Designing an antibody Fv against a DUF503 domain-containing protein

The starting design is an antibody Fv with these sequences: VH: QVQLQESGPGLVKPSETLSLTCAVSGYSISRFGWLGWIRQPPGKGLEWIGSIFYWGSTKYNPSLKSRVTISVDTSKNQFSLKLSSVTAADTAVYYCAGIYGVRNRKYNWGQGTLVTVSS VL: QSVLTQPPSVSAAPGQKVTISCSGSSSNIGFNGVSWYQQLPGTAPKRLIYDNSKRASGIPDRFSGSKSGTSATLGITGLQTGDEADYYCGTSDRKGRWVFGGGTKLEIK

Its target is a DUF503 domain-containing protein from Sporosarcina, possibly a single domain of it: MIIYAECIFFIPDVHSLKGKRSILKKMTDRVKNEFNVSIAEIDHQDLWQRTTLALVSVASVKAAAEGETKRAIRFLESNPEWEMTDLRLEYY

Predicted complex (target, then binder):
């Protein structure tokens, strides 16, 4: 089972691409270290206040991949510096 | 083929709770991203009531938030709407809907069910 | 009152072209992709367009969509009497709430 997710964020209080990238690095490094998922910014790379992060998880059982993806997404949501505006999932 | 079907009482008395269920067939609701309720008063436009991500996260229309509960029962492949303290203003056709896909977004709407609030 | 603004009605003759506008804000149309829905009398809304300009499966290419800034447009060419319906624009806002226009009645004369 493969789970693919896109998380779309709005970042209200950044003033530069460098400020945005600092937030992204902090959050994506934590996800890579703490959850069994792959994560990358896949859209809005040139916008200060917006990003789309893709997550991919694979496991032999749907519930395991789902649980890992859900925990990673809840961690991403917990950052008060940004607001998740949409969450989209597909299963393969 | 994915189908959504609303069910529940077509007549509800004022001050009571409107309760609807959306049954999903041909697809697991755990594969939808968002599951939602929309209503349309007779002769009027569409009003979003609220939505739920299948694992439990909810969003509600602020004008209705105090009266609305949306829930999911993945074991029955159903989700539901409860709207409390109804008045005549809540008379509408109620639609359930589901959204899935990431880049090729698919929307499935139920056929709608009329709910009349009347004594 | 609807969050997105549409004209109440438009009309045209068979075979002609119309456009239907949808006006919003930076927090909705300016932030997320726009969908368009056709509602034939007595039926549920049917999605025509998503992500501003992508046609839903089975929708003919005489239906088109576009967005500029905080406004979106549905275009219909080669009008047929079966196109007489109510048309709604919709999107989500920055908080993930679903928002709709008030609807536009298309009359075919």
């Amino acid at each position: 089972m493969i789970i693919y997710a896109e998380c779309i964020f709005f970042i209200p209080d950044v003033h530069s691409l460098k400020g945005k990238r600092s937030i992204l690095k902090k959050m994506t490094d934590r996800v890579k270290n703490e959850f069994n998922v792959s994560i990358a910014e896949i859209d809005h790379q040139d916008l200060w206040q917006r990003t789309t992060l893709a997550l991919v998880s694979v496991a032999s059982v749907k519930a395991a991949a789902e649980g890992e993806t859900k925990r990673a997404i809840r961690f991403l949501e917990s950052n008060p510096e940004w607001e998740m505006t949409d969450l989209r999932l597909e299963y393969y | 083929q994915v189908q959504l079907q609303e069910s529940g009482p077509g007549l509800v008395k004022p001050s009571e709770t409107l309760s609807l269920t959306c049954a999903v067939s041909g697809y697991s609701i755990s594969r939808f991203g968002w599951l939602g309720w929309i209503r349309q008063p007779p002769g009027k436009g569409l009003e979003w009531i609220g939505s739920i991500f299948y694992w439990g996260s909810t969003k509600y229309n602020p004008s209705l938030k105090s009266r609305v509960t949306i829930s999911v029962d993945t074991s029955k492949n159903q989700f539901s709407l409860k709207l409390s303290s109804v008045t005549a203003a809540d008379t509408a056709v109620y639609y359930c809907a589901g959204i899935y896909g990431v880049r090729n977004r698919k929307y499935n709407w139920g056929q709608g069910t009329l709910v009349t609030v009347s004594s | 009152q609807s969050v997105l603004t549409q004209p109440p009605s438009v009309s045209a003759a068979p075979g002609q072209k119309v456009t239907i506008s949808c006006s919003g804000s930076s927090s909705n149309i300016g932030f997320n992709g726009v969908s368009w829905y056709q509602q034939l009398p007595g039926t549920a809304p049917k999605r025509l367009i998503y992500d501003n300009s992508k046609r839903a499966s089975g929708i003919p290419d005489r239906f088109s969509g576009s967005k500029s800034g905080t406004s979106a447009t549905l275009g219909i060419t080669g009008l047929q009497t079966g196109d007489e319906a109510d048309y709604y624009c919709g999107t989500s806002d920055r908080k993930g709430r679903w928002v709709f226009g008030g609807g536009t009645k298309l009359e075919i004369k």

All structures and outcomes here are computed predictions, not measurements. Binder residues carry H: (heavy chain) or L: (light chain), target residues have no prefix, and numbering is sequential along each chain.

The Fv lies along the target strand running from Glu83 to Tyr91. In CDR-H3, H:Val102 makes backbone hydrogen bonds to Arg88 and Glu90. The aromatic residues of CDR-H2 cover Leu87, Leu89 and part of the neighbouring helix, while CDR-H1 reaches Lys62, Asp86 and Tyr91. The light chain meets Phe10, Arg50 and Thr85. Each trial modifies the best design so far, called the template, and is compared with it.

Trial 1. Problem: In CDR-L3, L:Arg94 rests against Phe10. What does L:R94F do? Solution: It is predicted to be helpful and enters the template. L:Phe94 keeps the contact, and an aromatic ring probably suits this nonpolar partner better than a charged side chain does. Elsewhere, H:Ser30 switches from Lys62 to Lys70, H:Arg31 gains a salt bridge to Glu66, and H:Trp34 loses its hydrogen bonds to Asp86 and Leu87.

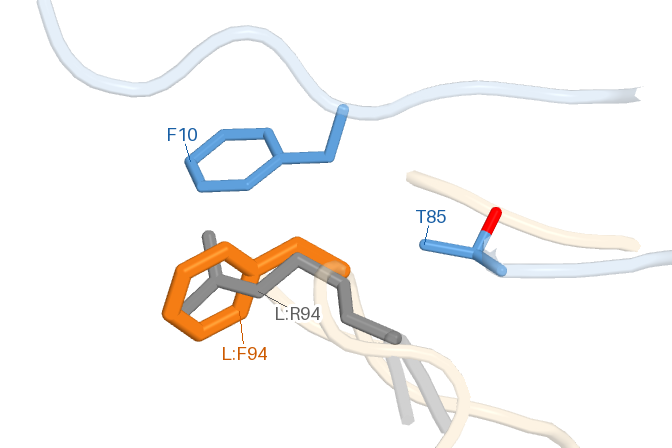
L:R94F beside Phe10 and Thr85, with the old side chain gray, the new one orange and target residues blue. Throughout, dashed lines are the polar contacts of just the one model drawn; only those that persist from model to model count as bonds in the text.

Trial 2. Problem: H:Trp55 in CDR-H2 covers Ile73, Arg74, Glu77 and Leu87, and L:Lys95 in CDR-L3 forms a salt bridge with Glu83. How do H:W55F and L:K95R fare together? Solution: The pair ranks better, and both are carried forward. H:Phe55 retains Arg74 and Glu77, while neighbouring H:Tyr54 settles onto Leu87 and Leu89. L:Arg95 keeps the salt bridge and also lies against Phe10. Either substitution could supply the gain.

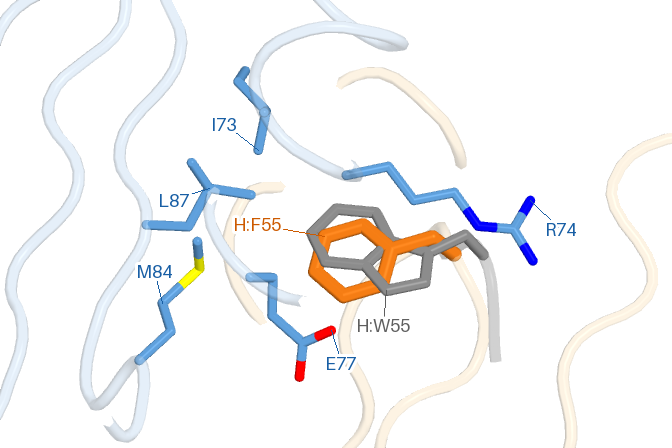
H:W55F with Ile73, Arg74, Glu77 and Leu87.

Trial 3. Problem: H:Arg31 pairs with Glu66 and touches Tyr91, and H:Phe53 covers Met84, Asp86 and Leu87. H:Tyr100 grazes Leu89, to which H:Gly101 hydrogen-bonds backbone to backbone. What follows from H:R31K, H:F53W, H:Y100T and H:G101A? Solution: The design ranks far worse and is dropped. H:Lys31 lacks the salt bridge, H:Trp53 trades Asp86 for Ile73, and H:Thr100 remains peripheral. H:Ala101 loses the backbone bond, a plausible cost that this combination cannot isolate.

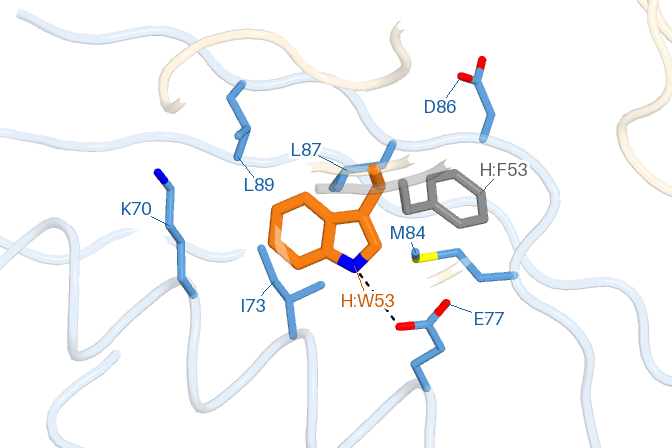
H:F53W among Ile73, Met84, Asp86 and Leu87.

Trial 4. Problem: In CDR-H1, H:Ser30 hydrogen-bonds to Lys70, and H:Gly33 just reaches Leu87. What is the effect of H:S30A with H:G33E? Solution: They are predicted to be very harmful, so the template stands. H:Ala30 gives up the bonding to Lys70. H:Glu33 presses against Leu87, Arg88 and Leu89 and bonds to the Leu89 backbone, which H:Gly101 releases. A carboxylate crowded between leucines may disturb the backbone pairing.

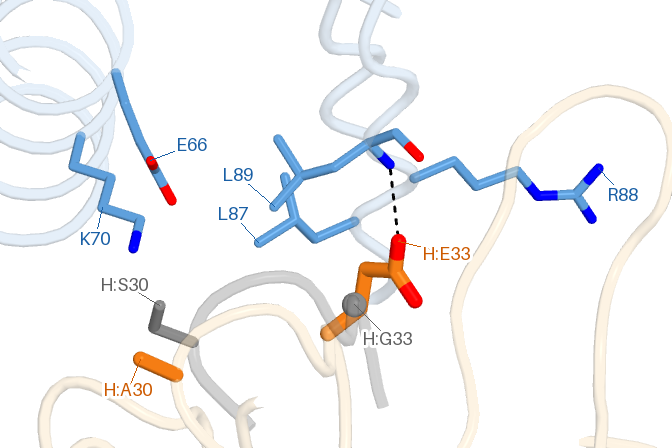
H:G33E and H:S30A near Lys70, Leu87, Arg88 and Leu89.

Trial 5. Problem: H:Phe32 brushes Leu89, and H:Arg103 in CDR-H3 forms a salt bridge with Glu6. Where do H:F32V and H:R103D leave the design? Solution: It ranks worse, and neither is kept. H:Val32 stays marginal, while H:Asp103 only skims Arg88. Putting an acid in place of Glu6's positive partner is the likelier cause, although it is not tested alone.

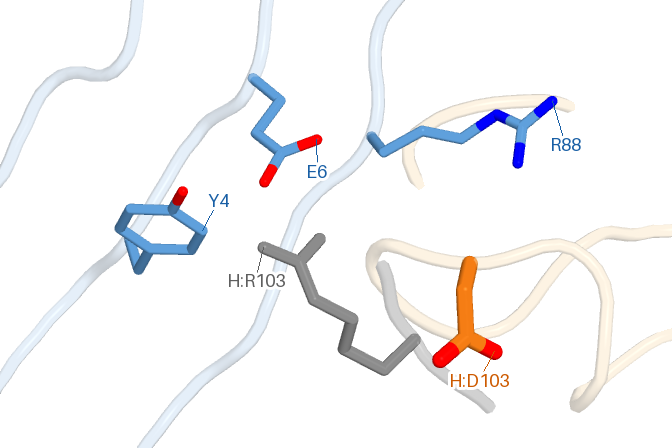
H:R103D with Tyr4, Glu6 and Arg88.

Trial 6. Problem: H:Phe32 has little contact with Leu89, whereas H:Phe53 sits on Met84, Asp86 and Leu87. What happens with H:F32S and H:F53E? Solution: This variant ranks far worse and is set aside. H:Ser32 still hardly reaches the target. H:Glu53 loses the ring's contacts and lies near Glu77, so lost nonpolar packing and charge repulsion probably contribute.

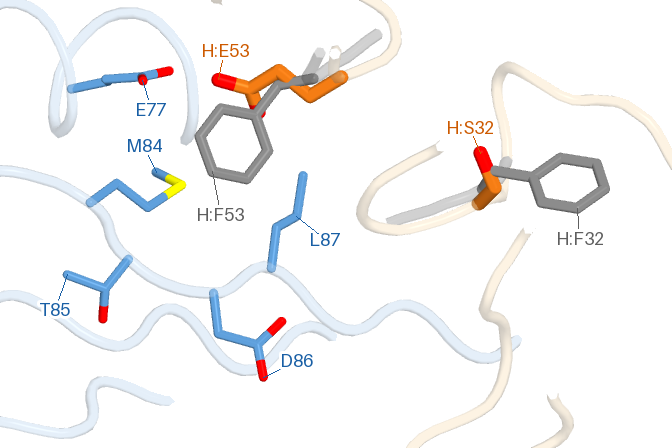
H:F53E and H:F32S with Glu77, Met84, Asp86 and Leu87.

Trial 7. Problem: H:Ser57 in CDR-H2 hydrogen-bonds to Glu77 on the helix. Does H:S57G change the ranking? Solution: It is predicted to be harmless, with no gain, and the template stays. H:Gly57 has no stable contact, while H:Phe55 picks up Met84. The serine's bond appears dispensable, perhaps because water can replace it.

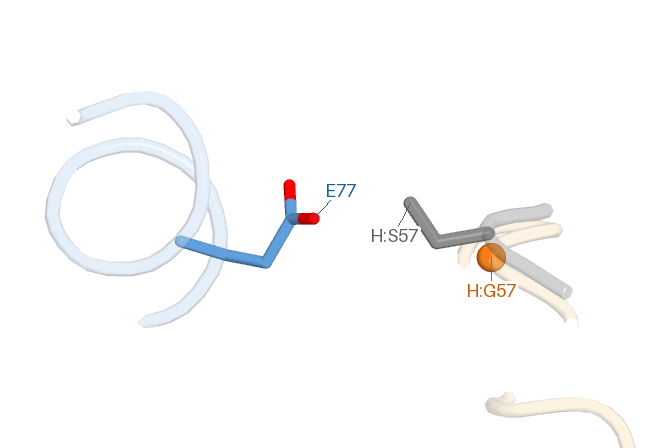
H:S57G beside Glu77.

Trial 8. Problem: The backbone of H:Gly101 pairs with that of Leu89. How does H:G101F fare? Solution: Ranking far worse, it is discarded. The ring lies against Arg88 and Glu90, but the backbone bond disappears and H:Val102 loses its packing with Tyr4, Glu6 and Arg88. Glycine probably lets the loop approach the strand more closely than a side chain allows.

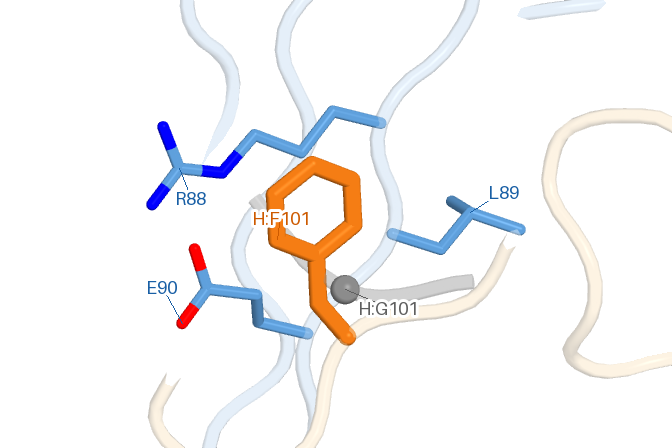
H:G101F with Arg88, Leu89 and Glu90.

Trial 9. Problem: H:Phe32 grazes Leu89, and L:Asn32 in CDR-L1 hydrogen-bonds to Arg50. What comes of H:F32E plus L:N32Y? Solution: The combination is predicted to be very harmful and is not adopted. L:Tyr32 bonds to Thr85 instead, H:Glu32 makes only faint contact, and H:Phe53 leaves Met84 and Asp86. Either the added bulk or the new charge might shift the fit.

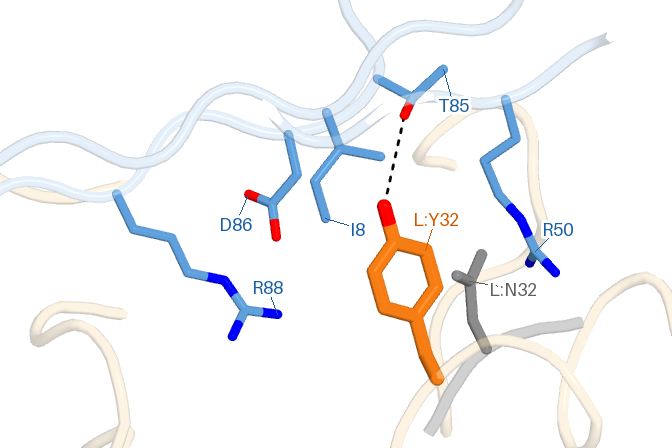
L:N32Y near Arg50, Thr85 and Asp86.

Trial 10. Problem: In the template, H:Trp34 of CDR-H1 only brushes Leu87. What does H:W34T do? Solution: The design ranks about the same, leaving the template unchanged. H:Thr34 lightly meets Asp86 and Leu87. Elsewhere, H:Arg105 gains a salt bridge to Asp86, and H:Ser30 lets go of Lys70. The large ring seems to contribute little here.

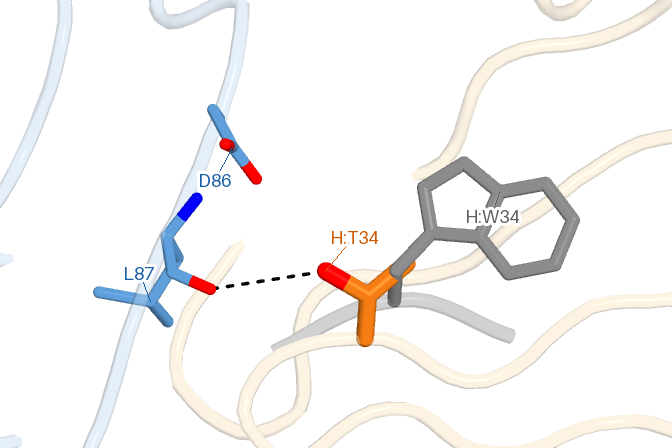
H:W34T beside Asp86 and Leu87.

Trial 11. Problem: L:Gly96 in CDR-L3 lies just within reach of Thr85. How does L:G96S compare? Solution: It is predicted to be harmful, so glycine stays. L:Ser96 touches Thr85 and bonds to its backbone, but H:Ser30 loses Lys70 and H:Phe55 loses Arg74. The local gain may come at the price of a poorer fit against the helix.

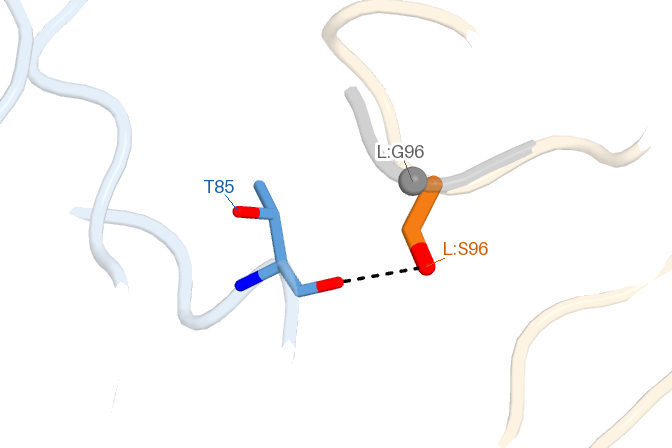
L:G96S beside Thr85.

Trial 12. Problem: H:Tyr54 contacts Lys70, Leu87 and Leu89, and H:Phe55 meets Arg74 and Glu77. H:Gly101 bonds to Leu89, and L:Arg95 engages Phe10 and Glu83. What results from H:Y54V, H:F55Y, H:G101V and L:R95N? Solution: The set ranks far worse and is dropped. The Fv cannot be placed reliably, so no contacts can explain the result. Replacing H:Gly101 is one suspect, given trial 8.

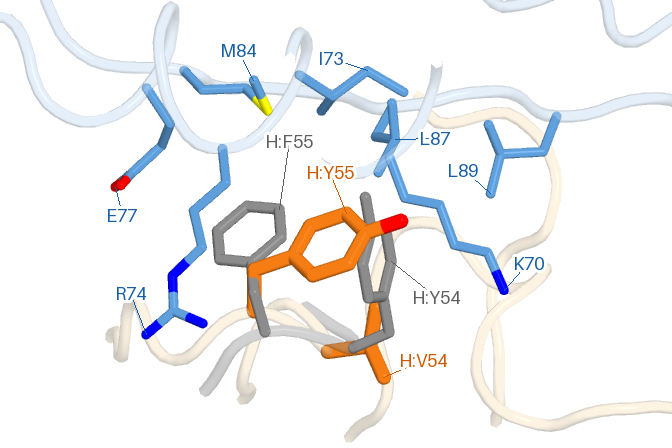
H:F55Y and H:Y54V, overlaid on the template's pose, with Lys70, Arg74, Leu87 and Leu89.

Trial 13. Problem: H:Arg31 touches Tyr91 and pairs with Glu66, close to the like-charged Lys62. H:Trp34 grazes Leu87, H:Tyr54 contacts Lys70, Leu87 and Leu89, and H:Ser57 bonds to Glu77. What results from H:R31S, H:W34T, H:Y54T and H:S57G? Solution: This design ranks better and becomes the template. H:Ser31 keeps Tyr91 without placing a charge near Lys62, and H:Ser30 now bonds to Glu66 and Tyr91. Both threonines make only light contact, H:Gly57 bonds to Glu77 through its backbone, and H:Phe55 moves onto Lys70, Ile73 and Leu89. Since H:W34T and H:S57G are each neutral alone, relief of repulsion or extra room for H:Phe55 may matter more, but no substitution can be credited individually.

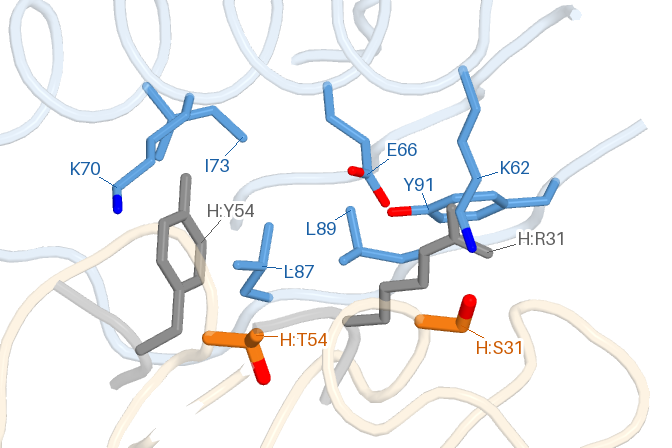
H:R31S and H:Y54T with Lys62, Glu66, Lys70, Leu87 and Tyr91.

Trial 14. Problem: H:Ser31 touches Tyr91, H:Arg105 lies against the like-charged Arg88, L:Asn32 bonds to Arg50, and L:Arg95 pairs with Glu83. How do H:S31T, H:R105K, L:N32S and L:R95H fare? Solution: Together they are predicted to be harmless but no improvement, and none is kept. The heavy-chain replacements preserve their contacts, L:His95 offers Glu83 a hydrogen bond in place of the salt bridge, and L:Ser32 scarcely reaches Arg50. These positions seem to tolerate other polar residues.

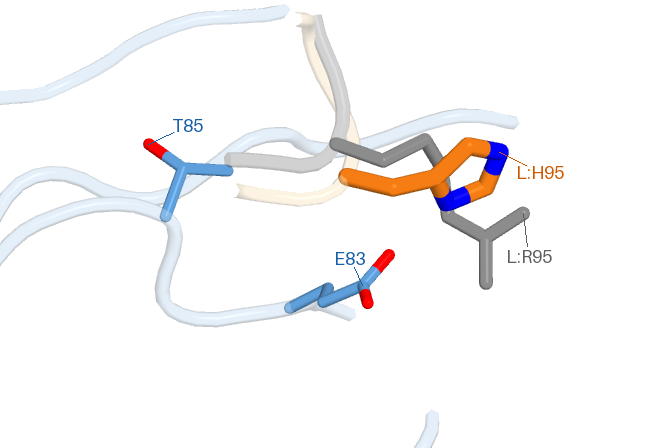
L:R95H with Glu83 and Thr85.

Trial 15. Problem: H:Phe32 still makes glancing contact with Leu89. What does H:F32I do? Solution: It ranks about level, and the template is retained. H:Ile32 is equally peripheral. The H:Gly101 bond to Leu89 disappears without evident cost, suggesting that the glycine's small size matters more than that bond alone.

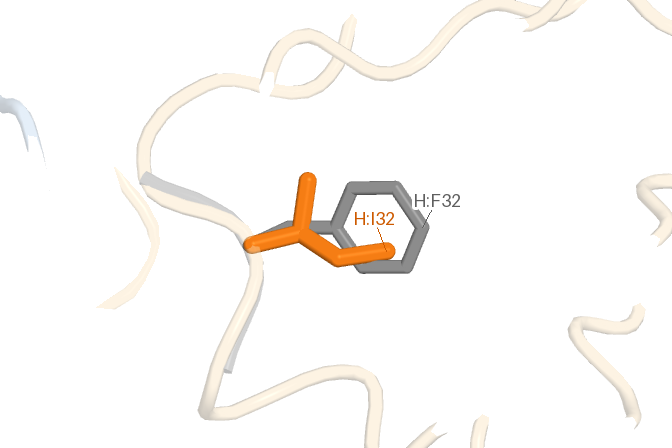
H:F32I, with no target residue near enough to draw.

Trial 16. Problem: H:Gly57, H:Gly101 and L:Phe31 make backbone hydrogen bonds to Glu77, Leu89 and Arg50 respectively, and H:Arg105 rests against Arg88. What follows from H:G57E, H:G101T, H:R105S and L:F31Y? Solution: They are predicted to be very harmful and are discarded. H:Glu57 and L:Tyr31 keep their bonds, and H:Ser105 bonds to Arg88. However, H:Thr101 loses its bond to Leu89, H:Val102 its bond to Arg88, and H:Arg103 its salt bridge to Glu6. Crowding by H:Thr101 is a plausible, unisolated cause.

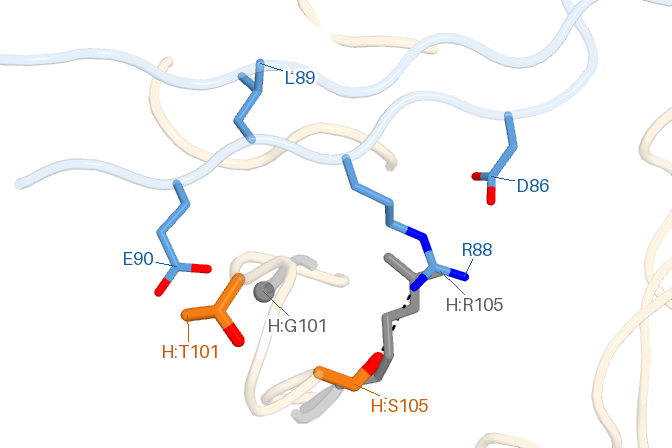
H:G101T and H:R105S with Asp86, Arg88, Leu89 and Glu90.

Trial 17. Problem: The backbone of H:Gly56 in CDR-H2 hydrogen-bonds to Arg74. How does H:G56P compare? Solution: It ranks worse and is not kept. H:Pro56 merely brushes Arg74 and Glu77, and H:Ser30 loses its bonds to Glu66 and Tyr91. Proline restricts the backbone and lacks an amide hydrogen, so it probably suits this loop poorly.

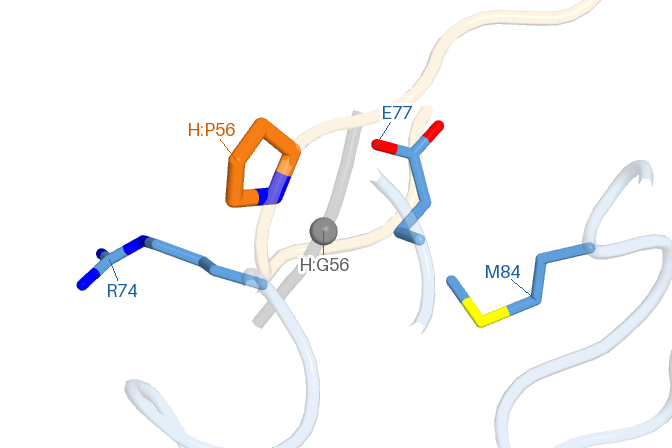
H:G56P near Arg74, Glu77 and Met84.

The best design overall comes from trial 13. It carries H:R31S, H:W34T, H:Y54T, H:W55F, H:S57G, L:R94F and L:K95R, ranks far better than the start, and has a confidently predicted interface.

Its sequences are: VH: QVQLQESGPGLVKPSETLSLTCAVSGYSISSFGTLGWIRQPPGKGLEWIGSIFTFGGTKYNPSLKSRVTISVDTSKNQFSLKLSSVTAADTAVYYCAGIYGVRNRKYNWGQGTLVTVSS VL: QSVLTQPPSVSAAPGQKVTISCSGSSSNIGFNGVSWYQQLPGTAPKRLIYDNSKRASGIPDRFSGSKSGTSATLGITGLQTGDEADYYCGTSDFRGRWVFGGGTKLEIK

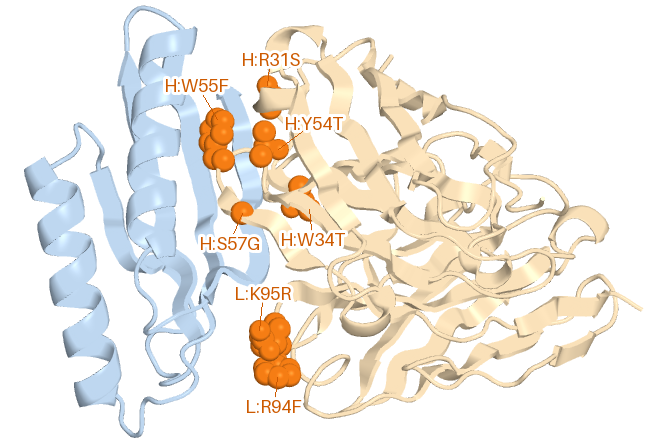
The final complex, with the target pale blue, the binder pale orange and side chains that differ from the start as orange spheres.

Against this target, the predictions favor a CDR-H3 that hugs the strand from Arg88 to Glu90. Glycine at H:101 appears to allow that approach, H:Val102 supplies packing and backbone bonds, and a positive residue at H:103 meets Glu6. They also favor phenylalanines at H:53 over Met84 and Leu87, at H:55 between the helix and Leu89, and at L:94 against Phe10. Around these, the preferred design has small polar residues at H:30, H:31 and H:54, glycines at H:56 and L:96, and polar partners for Arg50 (L:Asn32) and Glu83 (H:Lys59 and L:Arg95).

The predictions argue most clearly against a side chain at H:101, since every design with one ranks far worse. They also disfavor proline at H:56 and serine at L:96. Acids at H:32, H:33, H:53, H:57 and H:103 appear only in poorer designs, though always alongside other substitutions. A new contact seems worthwhile only when the rest of the interface still fits.